A tryptophan sits among phenylalanines, aliphatic side chains and glutamates on a largely helical face of a WYL domain-containing protein from Colwellia. That face is the target site for an 88-residue minibinder. Every structure and binding effect described here is computed, and none is measured.

Target sequence: MPKLELLNAHGLIIRTNSHYLVATKTHSPDVFQLFKLSKILAVSNNLEDNQFCANDIKEYLSSNATGYLLSKKLIKLELLATGPALLIFEEAMLSENQKIDLIENSMVRTAKVKVSVEFTHELVHFLLWFGGYVKVLQPTELIEKIEERKSYLMG

Starting binder: SSSSASAKALRAKFKSPLDYAMALNKAFVIIADDLDEIFEAKKKGLSDEEAQRRIDELKEKFLKKQKDSPQAEGVFNMLAELFKKYYQ

Predicted starting complex, target first:
């Protein structure tokens, strides 16, 4: 039998690549969690009223940048951006702390980009779109996530 | 980084810096090769008038395919400006 969870449903997050239920467990009704819809096998109504959550769902989502974060901490993103990709980073600074350091003696204009950002599914998707124009150097958890997603694109 | 008033106005229409960057990248994938060709030709002597005509033609084709994107014209114009600066 699959594991059964008793949840208080509070909302849905709809994204391009995945959808999430925002809910609390009945034994922890004040702690929001995300449940990936694709991993839910079946749903049944328990006929009990939803338990009140003392914490504001809008503040949870706003404070965590959507509640679909892969980590609640800011990551220190370091990457190499080459040629046309560098134009995007120069125009659309991901944060005011973004730094761009040009690399000397490069056949194609290349820079190291450093920025503190939230670790989100959107960030992973954004970085993947650059293909070979971007090479992520740090952090390891982001590199691993990108490599996981590349298996889908190689197929 | 760009500090022009039009760039600031365009960025402000997006919910986050990442959303803006994604819009630029998505359009970039579609039009960058054509912009490269136009500005390379300009380096080799193509007139400013003919380069602008080709840019305008490219913009028309891009916008025709992007009718569901209300910021598409602003994003196109920003990319064209970025390429112009890159080729200076």
């Amino acid at each position: 039998m699959p594991k059964l969870e008793l949840l208080n449903a509070h909302g849905l997050i709809i994204r391009t690549n995945s959808h999430y239920l925002v809910a609390t467990k009945t034994h922890s009704p004040d702690v929001f969690q995300l449940f990936k819809l694709s991993k839910i096998l079946a749903v049944s109504n328990n006929l009990e009223d939803n338990q009140f959550c003392a914490n504001d769902i809008k503040e949870y989502l706003s404070s965590n940048a959507t509640g679909y974060l892969l980590s609640k901490k800011l990551i220190k993103l370091e990457l190499l951006a080459t040629g046309p990709a560098l134009l995007i980073f120069e125009e659309a600074m991901l944060s005011e702390n973004q730094k761009i350091d040009l690399i000397e003696n490069s056949m194609v204009r290349t820079a190291k980009v450093k920025v503190s950002v939230e670790f989100t599914h959107e960030l992973v998707h954004f970085l993947l779109w650059f293909g070979g124009y971007v090479k992520v150097l740090q952090p390891t958890e982001l590199i691993e996530k990108i490599e996981e997603r590349k298996s889908y694109l190689m197929g | 980084s760009s500090s022009s008033a039009s760039a600031k106005a365009l960025r402000a229409k997006f919910k986050s810096p990442l959303d803006y960057a994604m819009a630029l990248n998505k359009a970039f994938v579609i039009i960058a090769d054509d912009l490269d060709e136009i500005f390379e030709a300009k380096k080799k002597g193509l007139s400013d008038e003919e380069a602008q005509r080709r840019i305008d033609e490219l913009k028309e084709k891009f916008l025709k395919k992007q009718k569901d994107s209300p910021q598409a014209e602003g994003v196109f114009n920003m990319l064209a400006e970025l390429f112009k600066k890159y080729y200076q």

All edits are to the binder. Each round is compared with the baseline, the best design up to that point.

Round 1. How does Ala21Gly/Met78Tyr/Phe83Tyr, in helices 2 and 4, fare?

Prediction: It underperforms the starting design in silico. Beforehand, Ala21 rests on the target's Phe126, Met78 lies against its Glu91, and Phe83 grazes its Leu87. The variant cannot be placed reliably. Glycine may loosen the helix and the tyrosines may fit poorly, but their effects cannot be separated.

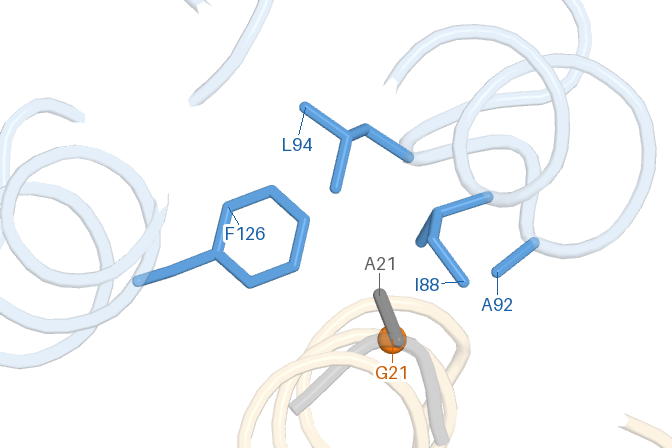
Ala21Gly near the target's Ile88, Ala92, Leu94 and Phe126, with the old side chain gray, the new one orange and target residues blue. In every panel, a dashed line is a polar contact in that particular model; a bond that most other predictions lack is treated as absent in the text.

Round 2. What does Asn25Phe do in helix 2?

Prediction: It roughly matches the baseline in silico and is not kept. Asn25 meets the target's Phe126, Trp129 and Phe130. A ring would seem to suit these aromatic neighbors, but the variant's placement is too uncertain to show new contacts.

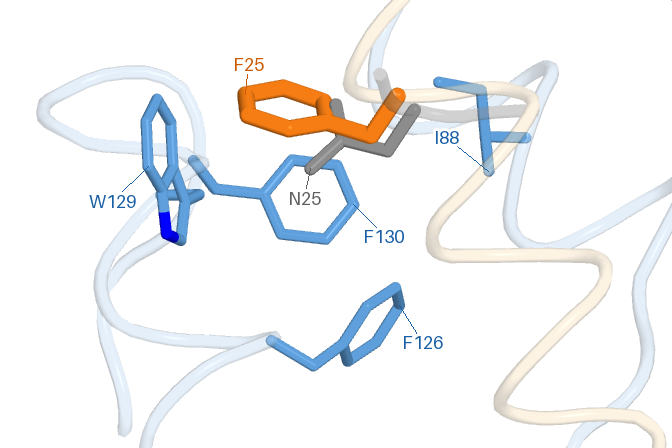
Asn25Phe with the target's Ile88, Phe126, Trp129 and Phe130.

Round 3. What follows from Ser1Tyr/Asp36Glu, at the N-terminus and in helix 2?

Prediction: The pair outperforms the baseline in silico and replaces it. Ser1 only brushes the target's Met93, whereas Tyr1 settles against it, plausibly burying more nonpolar surface. Position 36 makes no lasting contact before or after. The contacts point toward the tyrosine, though neither edit is tested alone.

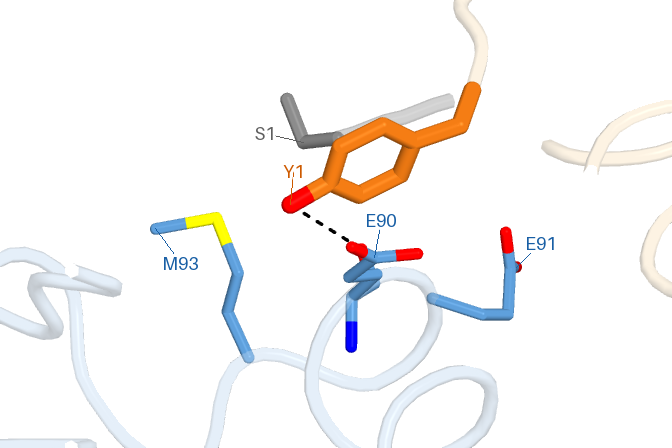
Ser1Tyr near the target's Glu90, Glu91 and Met93, with the old binder laid onto the new pose.

Round 4. Does Lys26Arg, in helix 2, make a difference?

Prediction: In silico it ends about level with the baseline, which stays. Lys26 lies against the target's Trp129, while Arg26 keeps the charge but finds no stable partner. That lysine contact appears to contribute little.

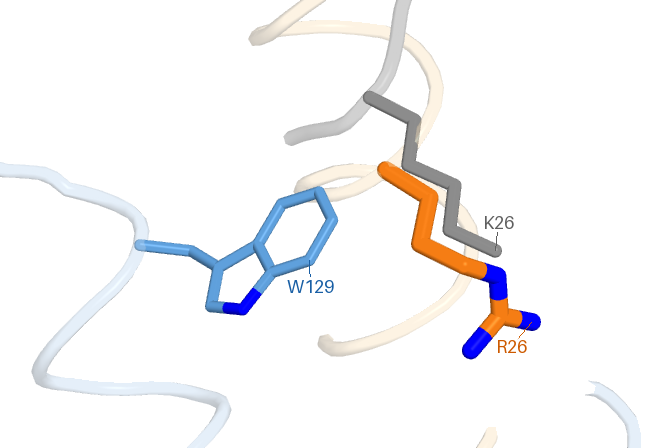
Lys26Arg beside the target's Trp129.

Round 5. How does Ala7His/Asn25Phe, in helices 1 and 2, compare?

Prediction: This variant underperforms in silico. In the baseline, Ala7 has no consistent target contact and Asn25 touches the target's Phe130. No dependable pose emerges after the edits. Asn25Phe was neutral on the starting design, so suspicion falls on the histidine, without proof.

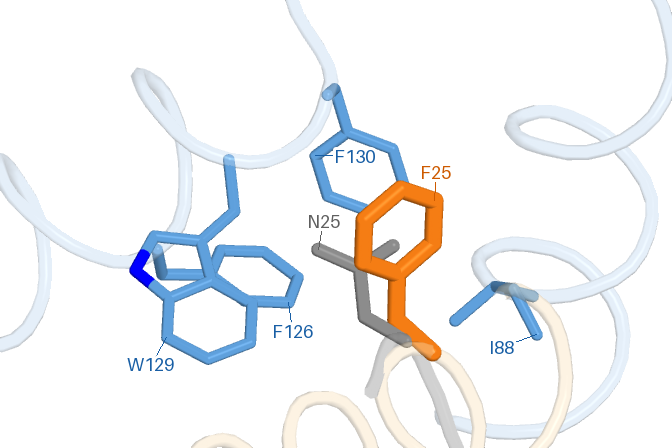
Asn25Phe among the target's Ile88, Phe126, Trp129 and Phe130.

Round 6. What comes of Asn25Phe/Lys26Arg/Tyr86Trp, in helices 2 and 4?

Prediction: Together they outperform the baseline in silico, and all three are carried forward. Where Asn25 met only Phe130, Phe25 fills a hydrophobic patch formed by the target's Ile88, Phe89, Leu94, Phe126 and Phe130. Arg26 gives up the lysine's Trp129 contact to lie on the target's Phe126 and form a salt bridge with its Glu122. Trp86 keeps the tyrosine's contacts with the target's Leu87 and Arg109, and its broader ring also reaches Gly83, Pro84 and Val108.

The binder shifts, too. Its Leu18 leaves the target's Glu122 and Phe126 for Leu94, which its Pro17 releases, and its Phe28 and Val29 gain the target's Phe130 and Phe126, respectively. Neither helix 2 edit helped alone, so the gain may come from the tryptophan or from the combination.

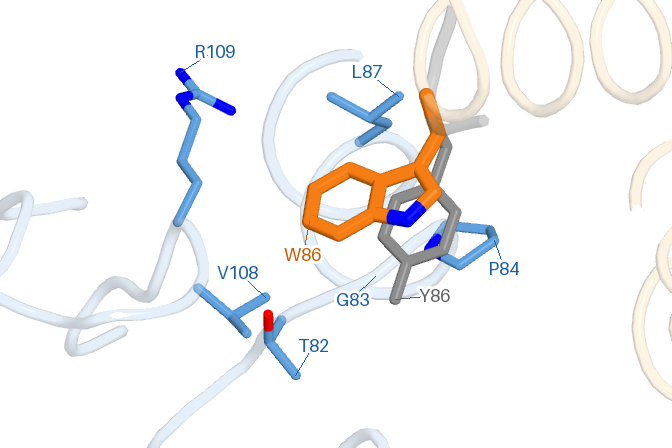
Tyr86Trp near the target's Gly83, Pro84, Leu87, Val108 and Arg109, with the old binder laid onto the new pose.

Round 7. What happens with Ala7His alone, in helix 1?

Prediction: It underperforms by a wide margin in silico. Ala7 just skims the target's Glu91, and with histidine the complex is no longer modelled with confidence. The larger ring may be hard to fit in this particular design, but the contacts do not explain the drop.

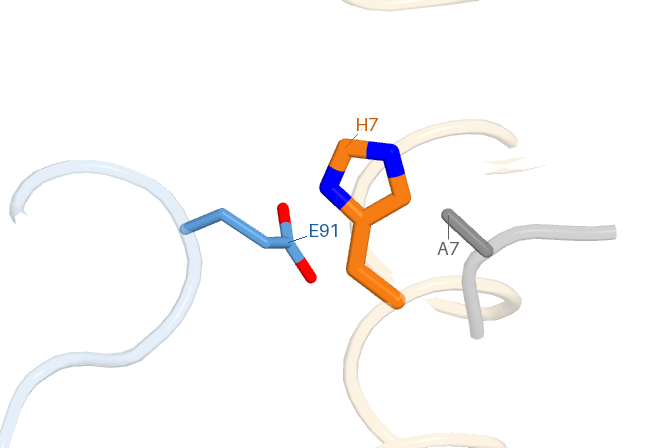
Ala7His beside the target's Glu91.

Round 8. How does Ala21Ser, in helix 2, turn out?

Prediction: The serine variant underperforms the baseline in silico. Ala21 lightly touches the target's Ala92, Met93 and Leu94. Ser21 presses against Ala92 and Met93 and hydrogen-bonds to the Met93 backbone, but the binder's Leu24 loses the target's Ile88. The new bond may not repay that lost packing and the cost of burying a hydroxyl.

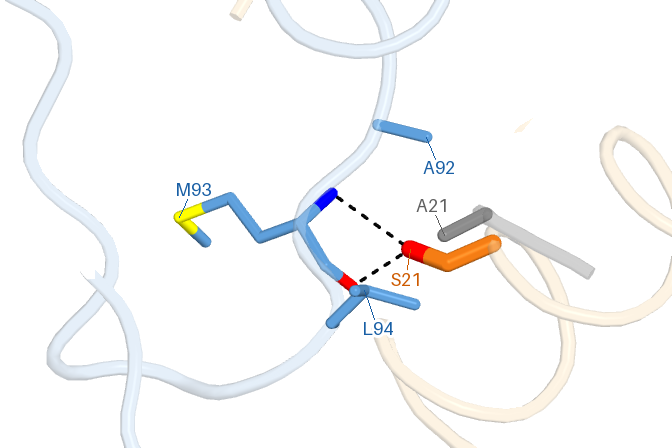
Ala21Ser with the target's Ala92, Met93 and Leu94.

Round 9. What is the effect of Leu24Met/Lys65Ile/Phe83Leu, across helices 2, 3 and 4?

Prediction: In silico, the trio underperforms badly. In the baseline, Leu24 sits on the target's Ile88 and Phe83 on its Pro84, while Lys65 has no regular target contact. The variant's pose is unresolved. Both contacting positions stay hydrophobic, so shape may matter there, although the helix 3 edit could also be responsible.

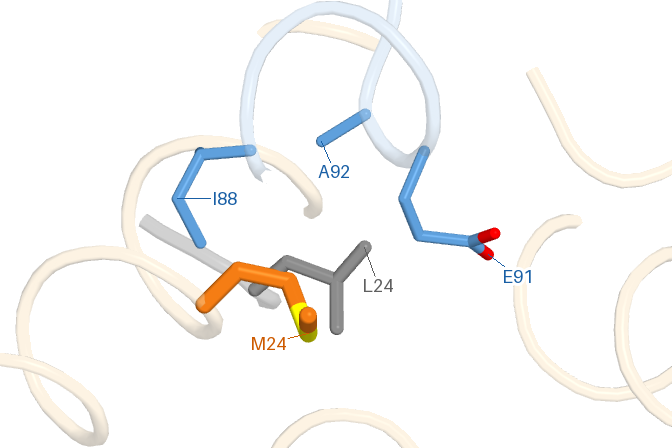
Leu24Met near the target's Ile88, Glu91 and Ala92.

Round 10. Where does Phe25Gly/Trp86Tyr, in helices 2 and 4, leave the design?

Prediction: It is about even with the baseline in silico and is not adopted. Gly25 gives up the ring's packing and only grazes the target's Phe126, Trp129 and Phe130. Tyr86 retains the target's Gly83, Pro84 and Leu87 but loses Val108 and Arg109. The binder's Arg26 loses its salt bridge, and Leu18 and Val29 lose packing as well.

In exchange, the binder's Ala21 gains the target's Phe126, and its Met22 and Arg26 gain Trp129. This repacking may offset the losses, so neither large ring appears indispensable.

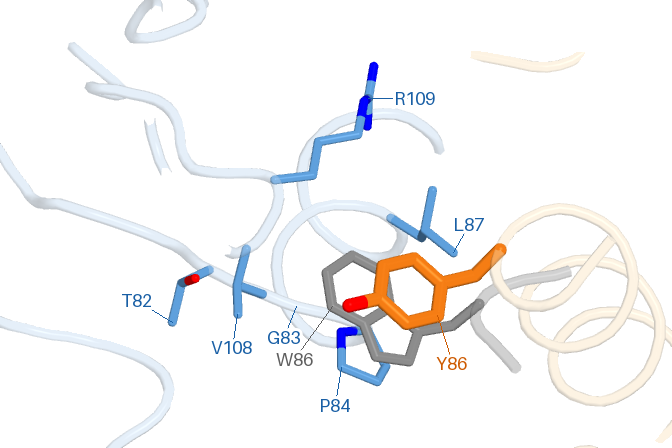
Trp86Tyr with the target's Gly83, Pro84, Leu87, Val108 and Arg109.

Round 11. How does Leu24Gln/Phe83Tyr, in helices 2 and 4, perform?

Prediction: It heavily underperforms in silico, and no trustworthy pose is found. Both edits add polar groups where the baseline meets nonpolar target residues, Ile88 and Pro84. Burying those groups could be costly, though either edit might account for the loss.

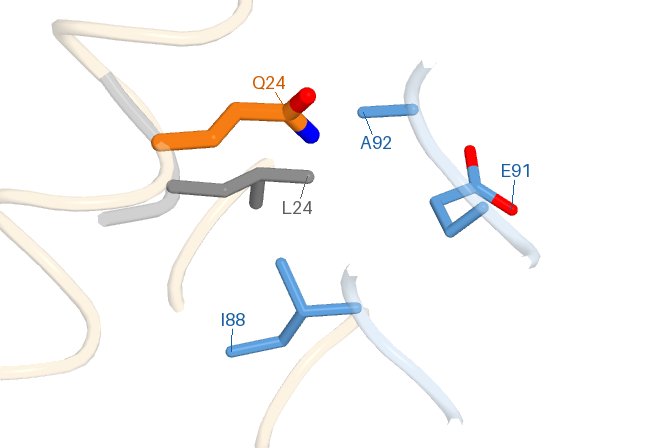
Leu24Gln near the target's Ile88, Glu91 and Ala92, with the variant laid onto the earlier design's pose.

Round 12. What about Glu36Ile/Trp86Arg, in helices 2 and 4?

Prediction: This pair underperforms sharply in silico, leaving the binding mode uncertain. In the baseline, Glu36 now hydrogen-bonds to the target's Tyr133, which an isoleucine side chain cannot do. Arg86 replaces a broad ring with a positive charge at a mostly nonpolar patch beside the target's Arg109. Either change could hurt.

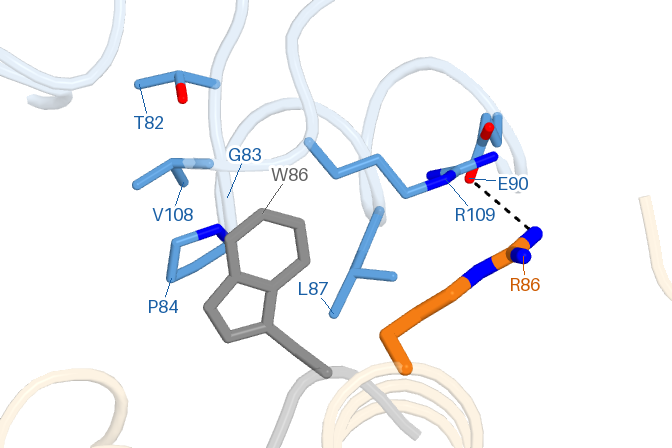
Trp86Arg with the target's Pro84, Leu87, Glu90, Val108 and Arg109.

Round 13. What does Ala32Lys do in helix 2?

Prediction: It far outperforms the baseline in silico and takes its place. Ala32 makes no sustained contact with the target. Lys32 stretches along the target's Phe130 and Tyr133 and hydrogen-bonds to the backbone of its Trp129. The binder's Phe28 also gains the target's Pro84 and Ala85, and its Val29 gains Phe130. Lysine probably suits this spot because its hydrocarbon stem can lie on rings while its amine reaches a carbonyl.

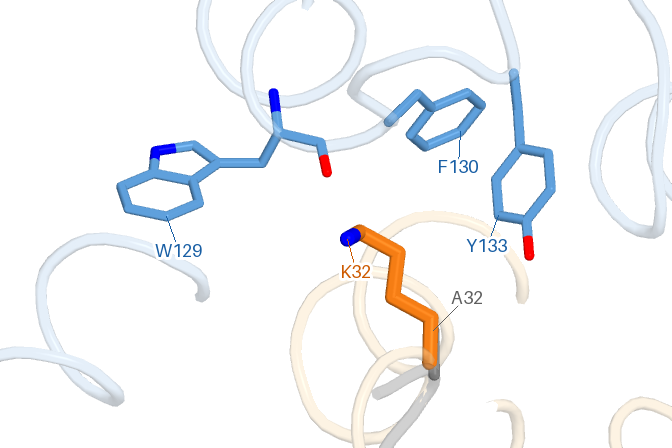
Ala32Lys with the target's Trp129, Phe130 and Tyr133.

Round 14. How does Ala7His/Val29Ile/Leu46Val, in helix 1, helix 2 and a loop, fare?

Prediction: The variant keeps pace with the baseline in silico without replacing it. His7 lies against the target's Glu91 and hydrogen-bonds to it, where alanine hardly reached. Ile29 keeps valine's contacts with the target's Phe126, Trp129 and Phe130 and adds His125. Position 46 stays clear of the target. The added contacts bring no net gain, but His7 is tolerated here, so its effect seems to depend on the surrounding design.

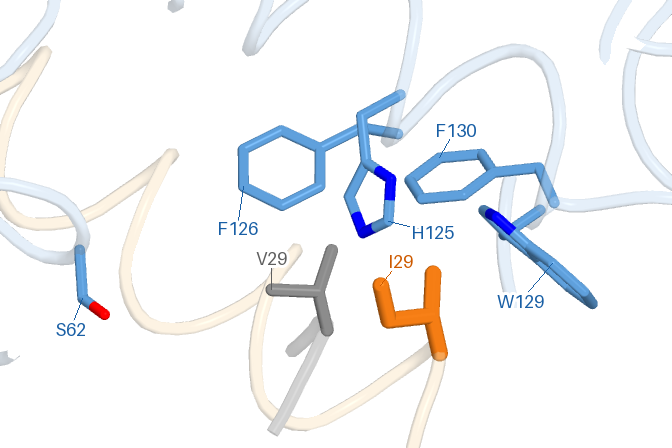
Val29Ile with the target's His125, Phe126, Trp129 and Phe130.

Round 15. What results from Arg26Lys/Lys32Pro/Trp86Tyr, in helices 2 and 4?

Prediction: It underperforms severely in silico. Lys26 loses arginine's hold on the target's Glu122 and Phe126, Pro32 loses all of lysine's contacts, and Tyr86 keeps the target's Gly83, Leu87 and Arg109 but not Pro84 or Val108. The binder shifts, its Leu18 returning from the target's Leu94 to Glu122 and Phe126. Proline, which also disrupts helices, is a likely cause, but it is not tested alone.

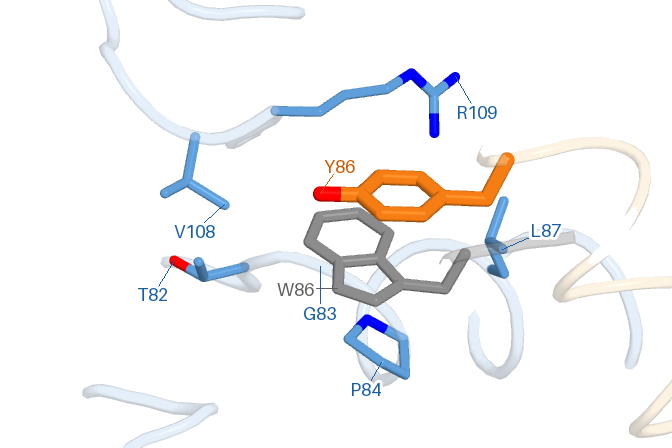
Trp86Tyr near the target's Gly83, Pro84, Leu87, Val108 and Arg109.

The best design overall comes from round 13 and carries Ser1Tyr/Asn25Phe/Lys26Arg/Ala32Lys/Asp36Glu/Tyr86Trp. It far outperforms the starting design in silico, with a confidently modelled interface.

Final binder: YSSSASAKALRAKFKSPLDYAMALFRAFVIIKDDLEEIFEAKKKGLSDEEAQRRIDELKEKFLKKQKDSPQAEGVFNMLAELFKKWYQ

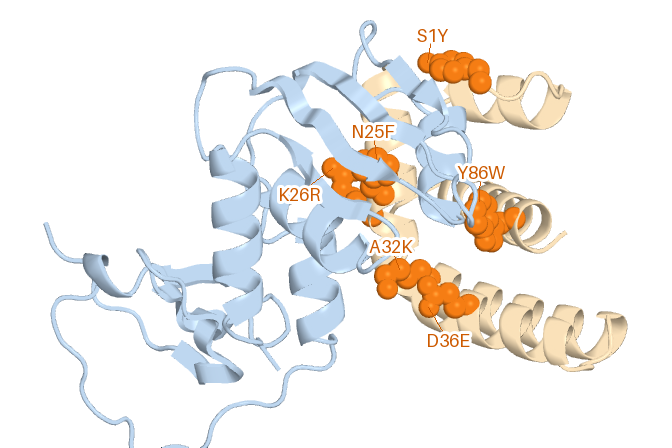
The whole final complex, with the target pale blue, the binder pale orange and side chains that differ from the start as orange spheres.

What does this target want from a binder? The predictions favor a nonpolar core, with binder Leu24, Phe25, Phe28 and Val29 from helix 2 and Leu79, Leu82 and Phe83 from helix 4 covering the target's surface around Pro84, Ile88, Phe126 and Phe130. The best design adds Trp86 over the target's Leu87 and Val108 and Tyr1 on its Met93, although Gly25 with Tyr86 is tolerated in an earlier baseline.

Around that core, the predictions favor long side chains with polar tips. Lys32, reaching the target's Trp129 backbone, has the clearest individual support. The binder's Arg26 pairs with the target's Glu122, its Glu36 with Tyr133, and its Arg11 and Tyr20 with Glu91.

They disfavor serine in place of the binder's Ala21, and histidine at position 7 is risky. On weaker evidence from combined edits, they also argue against replacing Leu24 or Phe83, and against glycine at 21, proline at 32, isoleucine at 36, tyrosine at 78 and arginine at 86.